# Nanobody swaps against a RelE family toxin

The target is a type II toxin-antitoxin system RelE family toxin from Acetobacter.

Target sequence: MNLEKTYTLSFLDISAREFNKLDSQIKLQFLAKLEEILKDPYNAPRLRGGLKNCFKIKLRSAGYRLVYKVNETEIEVLVVAVGKRNNDDIYNTAKKRI

Starting nanobody, numbered sequentially along the chain: QVKLEESGGGLVQAGRSLRLSCAASEHTFDTFAVGWFRQAPGKERESVAVIGPYGLKISYADSVKGRFTISRDNAKKTLYLQMNSLKPEDTAVYYCAASRRIYSRDPSWGQGTQVTVSS

This is the structural model for those sequences.
């Protein structure tokens, strides 16, 4: 029986601060999705335009988004940016961080 | 760097239990991977147990599986190691470590706490 990859979750200093300041209900919703993402990080919408190997999680009713990057060499899911959706600012922000 | 302070080490008889604590002075503690490492005299420092951000992954060294339990209390910014069925070979200085990225070259380390297990 082959074991499946198990990805580890990581944060940048700045994305950690963004995530930490979220309301607890928003954090819990993201954590539930991240738990599933760690099992299969490619099963999410892939981003384009300079965001190579990046994906998004959105909380539609709450209006929040999270951008993560998959590092296959380190078997890592790196949270790059978290915030409310607002004129695609989060994606430009993510580009500057990677 | 995260400031880390271990406590709870001491001298215990083999077969007994000990609980280590590590307090962190970091507001975003929940987002760190944190773990326990140990170094016995004349040996290299080795990983004992690691727990990921928000508890989303736990790993143990084979030598401690079934005997040691790592946990974290994110509200208290504290990492724990429950060590049951202690053996003389568990004798070491135990270090708490924290990193934004697992396997970082430069994690933050505590000062270490001595655990001595007598037969």
């Amino acid at each position: 029986m082959n074991l499946e990859k198990t990805y580890t979750l990581s944060f940048l200093d700045i994305s950690a601060r963004e995530f930490n300041k979220l309301d607890s209900q928003i954090k819990l919703q993201f954590l539930a999705k991240l738990e599933e993402i760690l099992k299969d990080p490619y099963n999410a919408p892939r981003l384009r335009g300079g965001l190579k190997n990046c994906f998004k999680i959105k909380l539609r009713s709450a209006g929040y988004r999270l951008v993560y990057k998959v590092n296959e060499t380190e078997i890592e899911v790196l949270v790059v940016a978290v915030g409310k959706r607002n004129n695609d600012d989060i994606y430009n922000t993510a580009k500057k961080r990677i | 760097q995260v400031k880390l302070e271990e406590s709870g080490g001491g001298l215990v008889q083999a077969g007994r239990s000990l609980r280590l604590s590590c307090a962190a002075s970091e507001h975003t503690f929940d987002t760190f991977a944190v773990g326990w490492f140990r170094q016995a005299p004349g040996k290299e420092r080795e990983s004992v147990a690691v727990i990921g951000p928000y508890g989303l992954k736990i790993s143990y060294a084979d030598s401690v599986k079934g005997r040691f339990t790592i946990s974290r209390d994110n509200a208290k910014k504290t990492l724990y190691l429950q060590m049951n069925s202690l053996k003389p070979e568990d004798t070491a200085v135990y270090y708490c470590a924290a990193s934004r990225r697992i396997y970082s070259r430069d994690p933050s380390w505590g000062q270490g706490t001595q655990v001595t297990v007598s037969s």

All structures and binding effects here come from computation rather than measurement.

## Arg100 to Met

This CDR3 swap is predicted to diminish binding. The nanobody's Arg100 forms a salt bridge with target Asp13. Met instead lies against target Phe11 and Ala16, with a backbone hydrogen bond to Phe11, while nanobody Tyr103 reaches target Glu76. These gains apparently cannot replace a polar partner for Asp13, so the starting nanobody remains the working design.

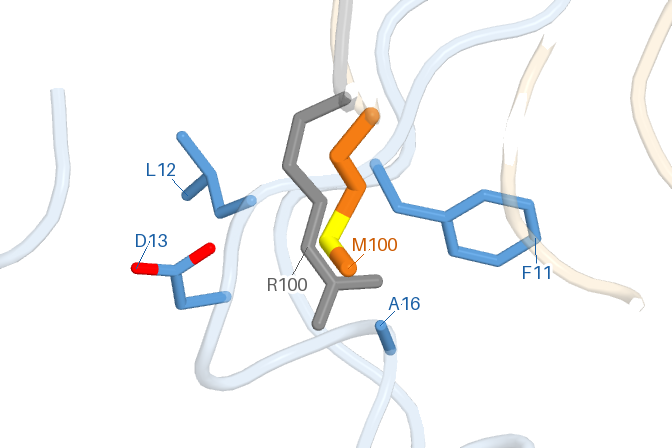
Arg100 to Met near target Phe11, Asp13 and Ala16, with the old side chain gray, the new one orange and target residues blue. Throughout, dashed lines are the polar contacts of just the one model drawn; some don't hold up in repeat predictions, and the text doesn't count them.

## Thr31 to Tyr, Pro53 to Val, Tyr54 to Val, Arg100 to Lys

The predicted effect is strongly negative, and the candidate cannot be placed reliably on the target. Thr31 in CDR1 and Pro53 and Tyr54 in CDR2 all touch target Phe11. Reshaping them together may spoil that fit, even though Lys keeps the charge at 100.

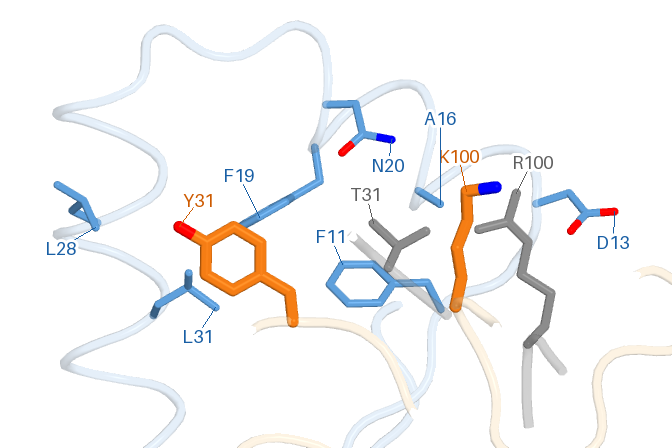
Arg100 to Lys and Thr31 to Tyr, with target Phe11, Asp13 and Ala16.

## Thr31 to Ser, Tyr54 to Phe, Arg101 to Pro, Ile102 to Leu

These swaps are expected to reduce affinity sharply, and no dependable complex emerges. Three are conservative, but Pro removes the salt bridge from CDR3's Arg101 to target Glu76 and constrains the backbone. That makes it a plausible, unproven cause.

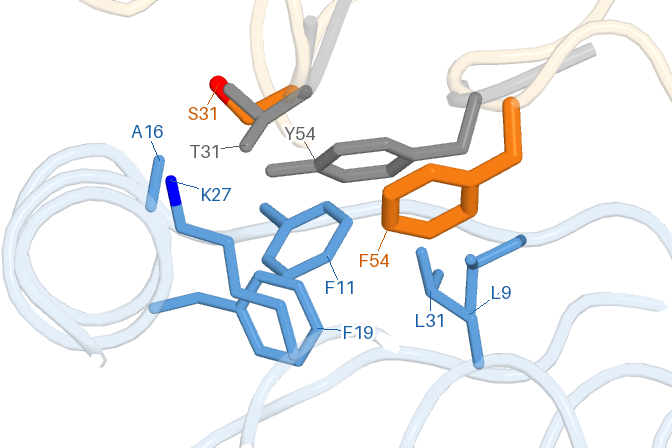
Tyr54 to Phe and Thr31 to Ser, overlaid on the earlier pose, with target Phe11, Ala16 and Phe19.

## Thr28 to Ser, Pro53 to Ala, Tyr54 to Val, Arg101 to Thr

This candidate is predicted to be highly deleterious. Ala53 preserves contact with target Leu9 and Phe11, but the other shortened side chains give ground. Ser28 in CDR1 loses target Arg17 and only grazes Asn20, Val54 no longer reaches target Phe19, and Thr101 gives up the salt bridge.

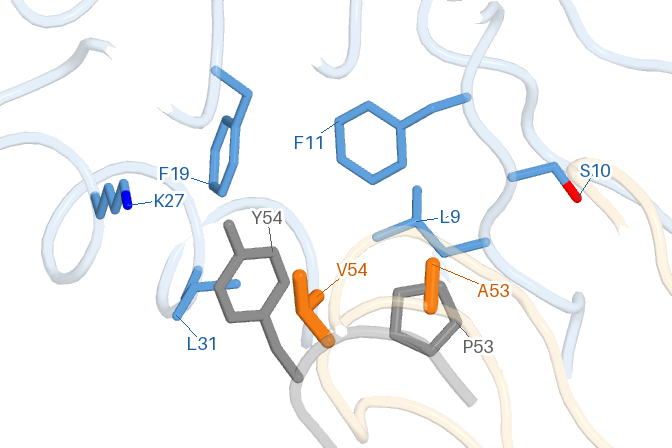
Tyr54 to Val and Pro53 to Ala, with target Leu9, Phe11, Phe19 and Leu31.

## Ile102 to Ala

Here the swap is expected to enhance affinity. Ile102 in CDR3 rests against Thr8 on a target strand. Ala keeps that contact and adds a backbone hydrogen bond to target Ser10, perhaps because a smaller side chain lets the loop settle closer. Ala102 enters the working design.

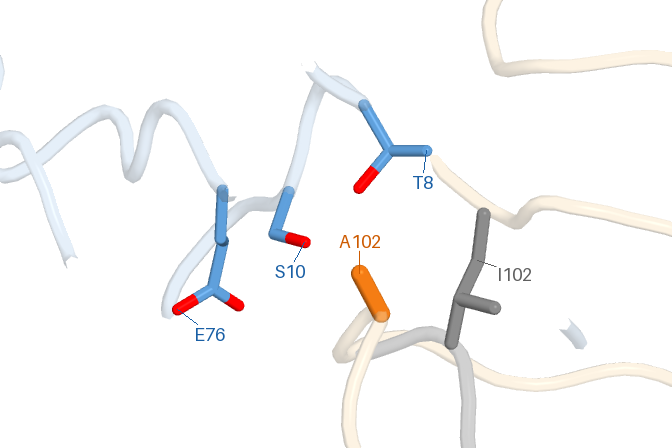
Ile102 to Ala beside target Thr8, Ser10 and Glu76.

## Ala33 to Ile, Arg100 to Ile, Arg101 to Ile, Tyr103 to Asn

Binding is predicted to diminish greatly, with no trustworthy placement. Ala33 in CDR1 has no steady partner, and Tyr103 touches target Glu74. The likelier problem is replacing both arginines with hydrocarbon, which cannot pair with target Asp13 or Glu76.

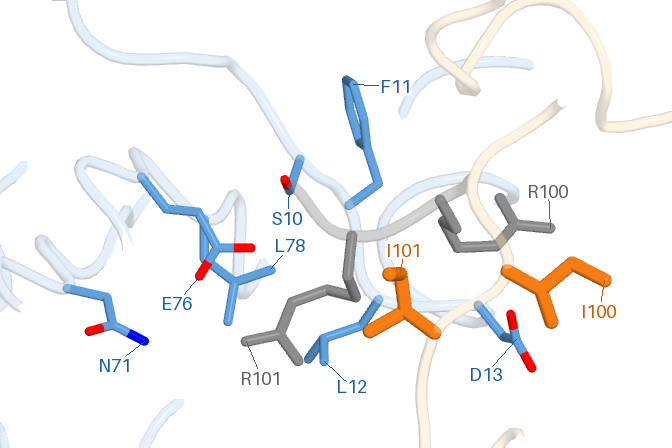
Arg101 to Ile and Arg100 to Ile, overlaid on the earlier pose, with target Asp13 and Glu76.

## Tyr54 to Asp, Lys57 to Gln, Arg100 to Glu, Tyr103 to His

The set is predicted to be severely deleterious, and its binding mode is uncertain. In the old arrangement, Asp54 would face the target's hydrophobic Phe19 and Leu31, and Glu100 could repel target Asp13. Lys57 in CDR2 has only a glancing contact with target Thr6 to lose.

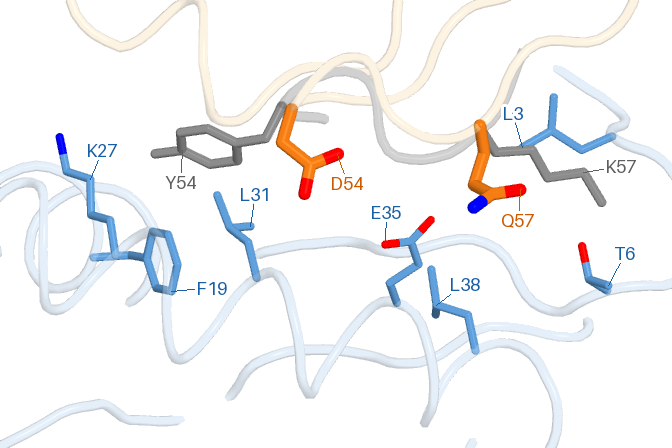
Lys57 to Gln and Tyr54 to Asp, overlaid on the earlier pose, with target Thr6, Phe19 and Leu31.

## Thr28 to Ile, Asp30 to Asn, Arg101 to Pro, Ser104 to Ile

A large drop in affinity is expected, and the complex is poorly defined. Nanobody Asp30 and Ser104 make no lasting contacts, while Thr28 touches target Asn20. Losing Arg101, which pairs with target Glu76 and leans on Leu78, is again a suspect.

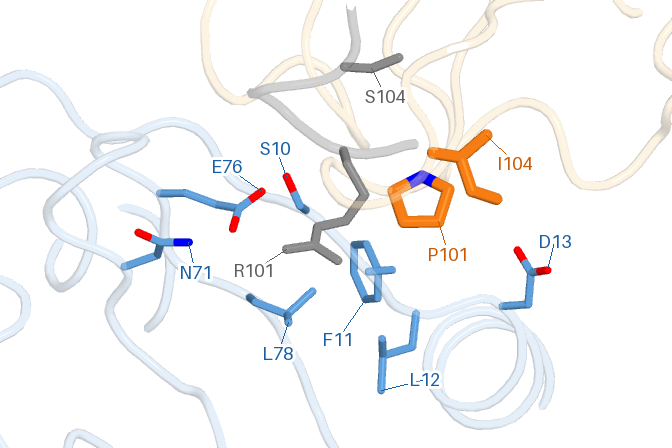
Arg101 to Pro and Ser104 to Ile, with target Ser10, Glu76 and Leu78.

## Arg100 to Ser

Even alone, this swap has a strongly negative predicted effect and leaves no credible pose. Arg100 runs along target Phe11 and Leu12 and pairs with Asp13. Ser is polar but probably too short to cover that surface.

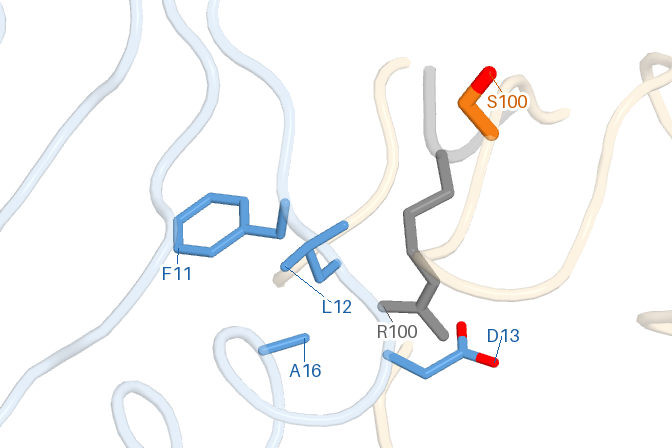
Arg100 to Ser, overlaid on the earlier pose, with target Phe11, Leu12 and Asp13.

## Arg101 to Ile

This swap is predicted to diminish binding substantially. Ile merely brushes target Ser10 and Glu76, losing both the salt bridge and the Leu78 contact. With nothing else changed, the result suggests that this site needs arginine's reach and charge.

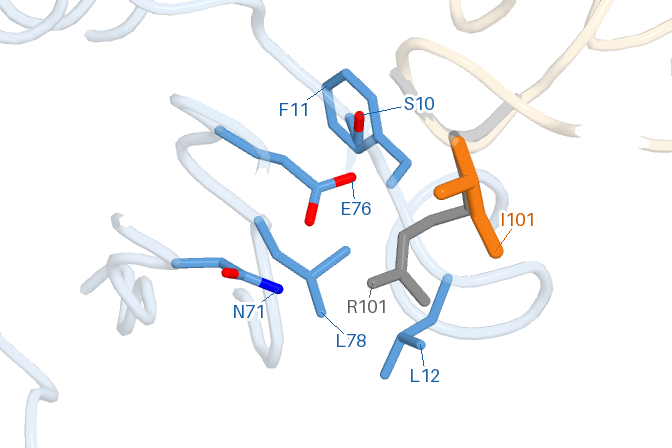
Arg101 to Ile near target Ser10, Glu76 and Leu78.

## Ala33 to Asn

The predicted effect is positive. Where Ala had no steady contact, Asn hydrogen bonds to the backbone of target Leu9, plausibly satisfying an exposed polar group on the strand. Nanobody Lys57 also gains a hydrogen bond to target Thr8, though Tyr54 slips off target Phe11. The working design now carries Asn33 and Ala102.

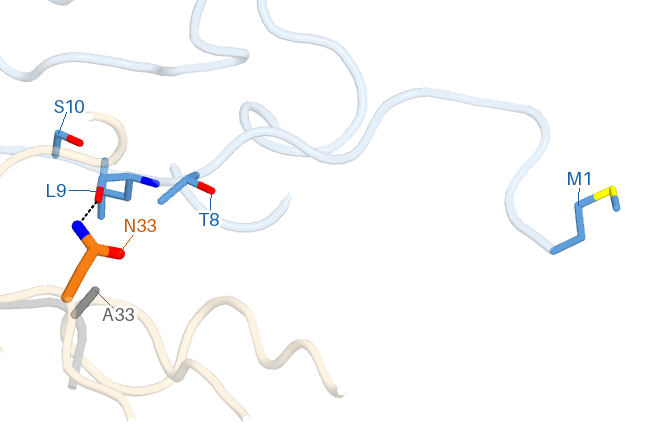
Ala33 to Asn beside target Thr8, Leu9 and Ser10.

## Tyr54 to Arg

Arg here is expected to reduce affinity greatly, and no reliable complex forms in the prediction. The Tyr ring lies against Phe19 and Leu31 on the target's helices, a hydrophobic patch that probably accommodates a charge poorly.

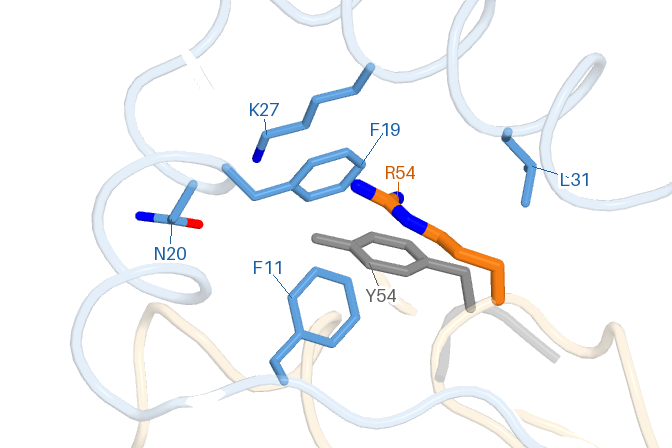
Tyr54 to Arg near target Phe11, Phe19 and Leu31.

## Asn33 to Ile, Lys57 to Ser, Arg100 to His, Tyr103 to Lys

Together these are predicted to be very deleterious, leaving the placement unresolved. Ile cannot make Asn33's side-chain hydrogen bond, and Ser may fall short of target Thr6 and Thr8. The salt bridge to target Asp13 is also at stake, so no single swap can be blamed.

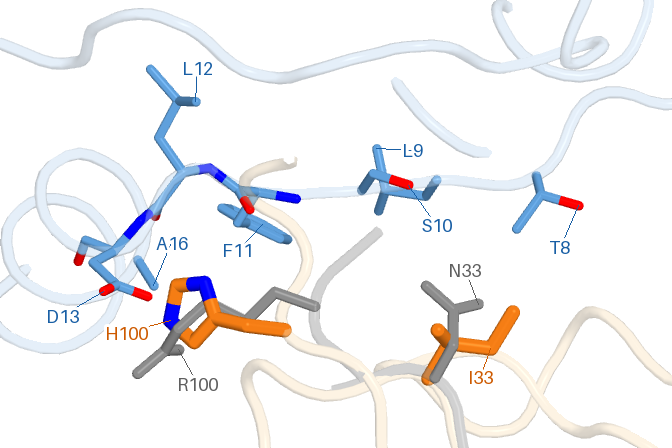
Arg100 to His and Asn33 to Ile, overlaid on the earlier pose, with target Leu9, Phe11 and Asp13.

## Tyr54 to Phe, Ile58 to Thr, Arg100 to His, Tyr103 to Asn

This combination is predicted to boost binding. Phe54 holds target Phe19 and Leu31 without the hydroxyl. His100 keeps the backbone bond to target Phe11 and the contacts with Phe11 and Ala16, and trades the Asp13 salt bridge for a hydrogen bond. A full charge therefore seems dispensable here.

Thr58 in CDR2 has no steady partner, and Asn103 only skims target Glu74. Elsewhere, nanobody Thr31 gains a hydrogen bond to target Asn20, while Ala102 loses its hold on target Glu76. No swap can be credited individually, and all four join the working design.

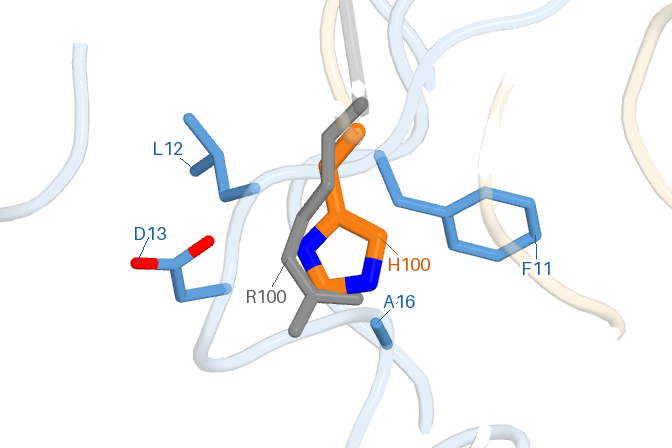
Arg100 to His with target Phe11, Asp13 and Ala16.

## Thr28 to Gln, Phe54 to Met, Lys57 to Arg, His100 to Val

Affinity is expected to fall. Gln28 adds target Arg17, Met54 keeps the hydrophobic patch, and nanobody Asp30 gains a salt bridge with target Lys27. However, Val100 loses target Asp13 and Ala16, and Arg57 reaches target Leu38 while giving up Thr8 and the bond to Thr6. The losses apparently outweigh the gains.

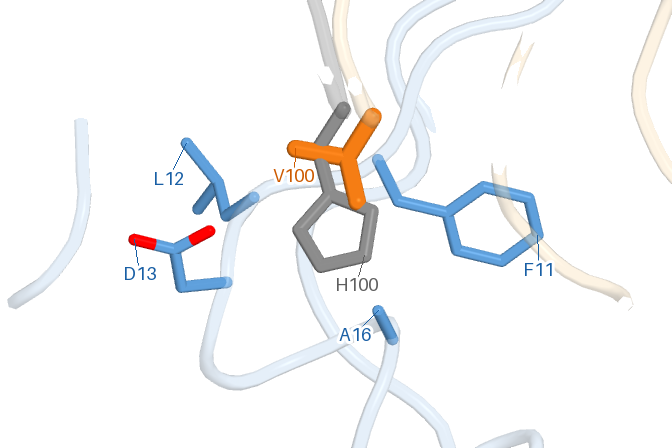
His100 to Val with target Phe11, Asp13 and Ala16.

## Phe54 to Ile, Lys57 to Arg, His100 to Val, Arg101 to Pro

The predicted effect is heavily negative, with no convincing pose. Neither Val100 nor Pro101 offers a polar side chain to target Asp13 or Glu76, and branched Ile54 may fit the hydrophobic patch less well than a ring.

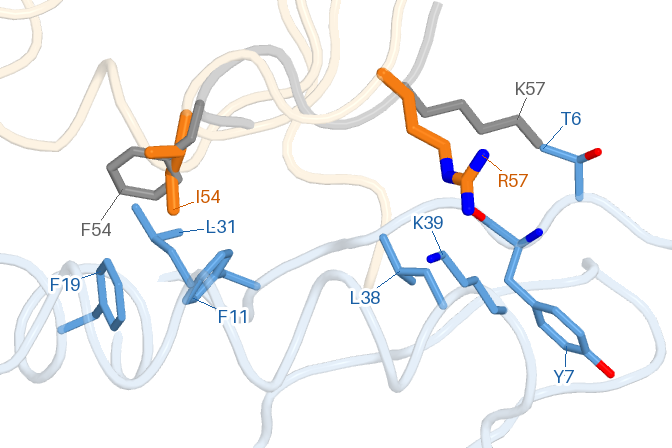
Lys57 to Arg and Phe54 to Ile, with target Thr6, Phe19, Leu31 and Leu38.

## Asn33 to Pro, Phe54 to Tyr, Leu56 to His, Arg101 to Gln

These swaps are predicted to diminish binding steeply, and the position on the target is doubtful. Tyr54 was tolerated earlier, which points toward the others. Pro33 cannot donate a hydrogen bond, Gln101 lacks a charge, and His56 puts a polar ring where CDR2's Leu meets target Glu35 and Leu38.

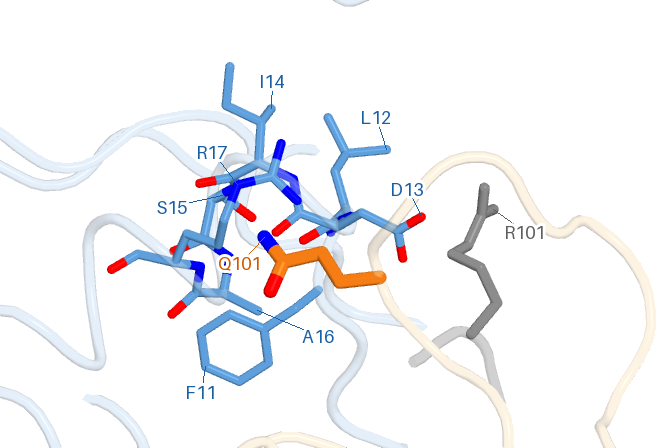
Arg101 to Gln, overlaid on the earlier pose, with target Phe11, Leu12 and Asp13.

## Pro53 to Leu, Lys57 to Arg, His100 to Asn, Arg101 to Phe

This candidate is expected to reduce affinity markedly. Asn100 still hydrogen bonds to target Asp13, but Phe101 forfeits the salt bridge, Leu53 loses target Phe11, and Arg57 loses target Thr6. Nanobody Phe54 also shifts from target Phe19 toward Glu35. A new bridge from nanobody Asp30 to target Lys27 does not appear to compensate.

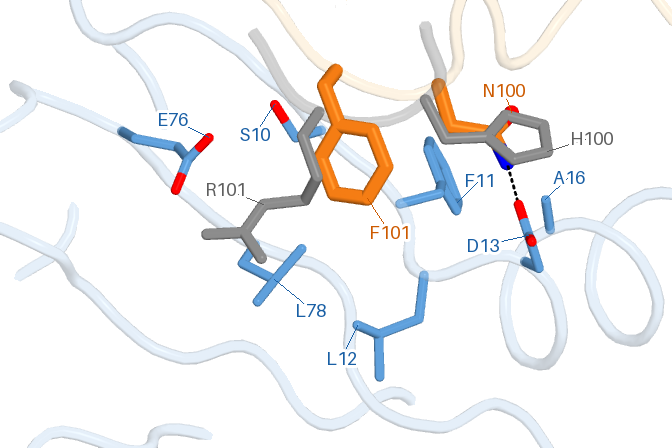
His100 to Asn and Arg101 to Phe, with target Phe11, Asp13, Glu76 and Leu78.

## What the target wants from a binder

The best design carries Ala33 to Asn, Tyr54 to Phe, Ile58 to Thr, Arg100 to His, Ile102 to Ala and Tyr103 to Asn. It is predicted to bind far better than the start, with a confidently modelled interface.

Final sequence: QVKLEESGGGLVQAGRSLRLSCAASEHTFDTFNVGWFRQAPGKERESVAVIGPFGLKTSYADSVKGRFTISRDNAKKTLYLQMNSLKPEDTAVYYCAASHRANSRDPSWGQGTQVTVSS

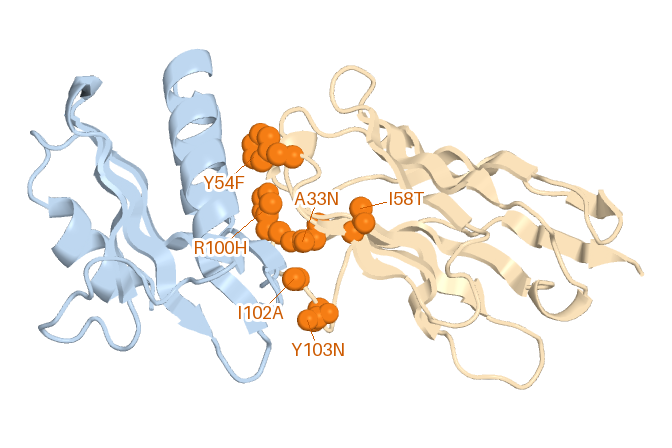
The final complex, with the target pale blue, the nanobody pale orange and the changed side chains as orange spheres.

The predictions favor a binder that hydrogen bonds along the target stretch from Thr6 to Phe11, using Lys57, Asn33 and the backbones of residues 100 and 102, with a small side chain at 102. They favor Arg101 opposite target Glu76, since every candidate replacing it fares much worse. Position 100 appears to need both enough bulk to cover target Phe11 and a polar group for Asp13, as His and Arg provide.

On the helical side, the predictions favor an aromatic ring at 54 against target Phe19 and Leu31. Pro53 beside target Leu9 and Phe11, Leu56 beside target Leu38, and Thr28 and Thr31 near target Asn20 complete the interface, though none is tested alone. The swaps to avoid, by these predictions, are those that put a charge at 54, a very short or nonpolar side chain at 100, or an uncharged one at 101.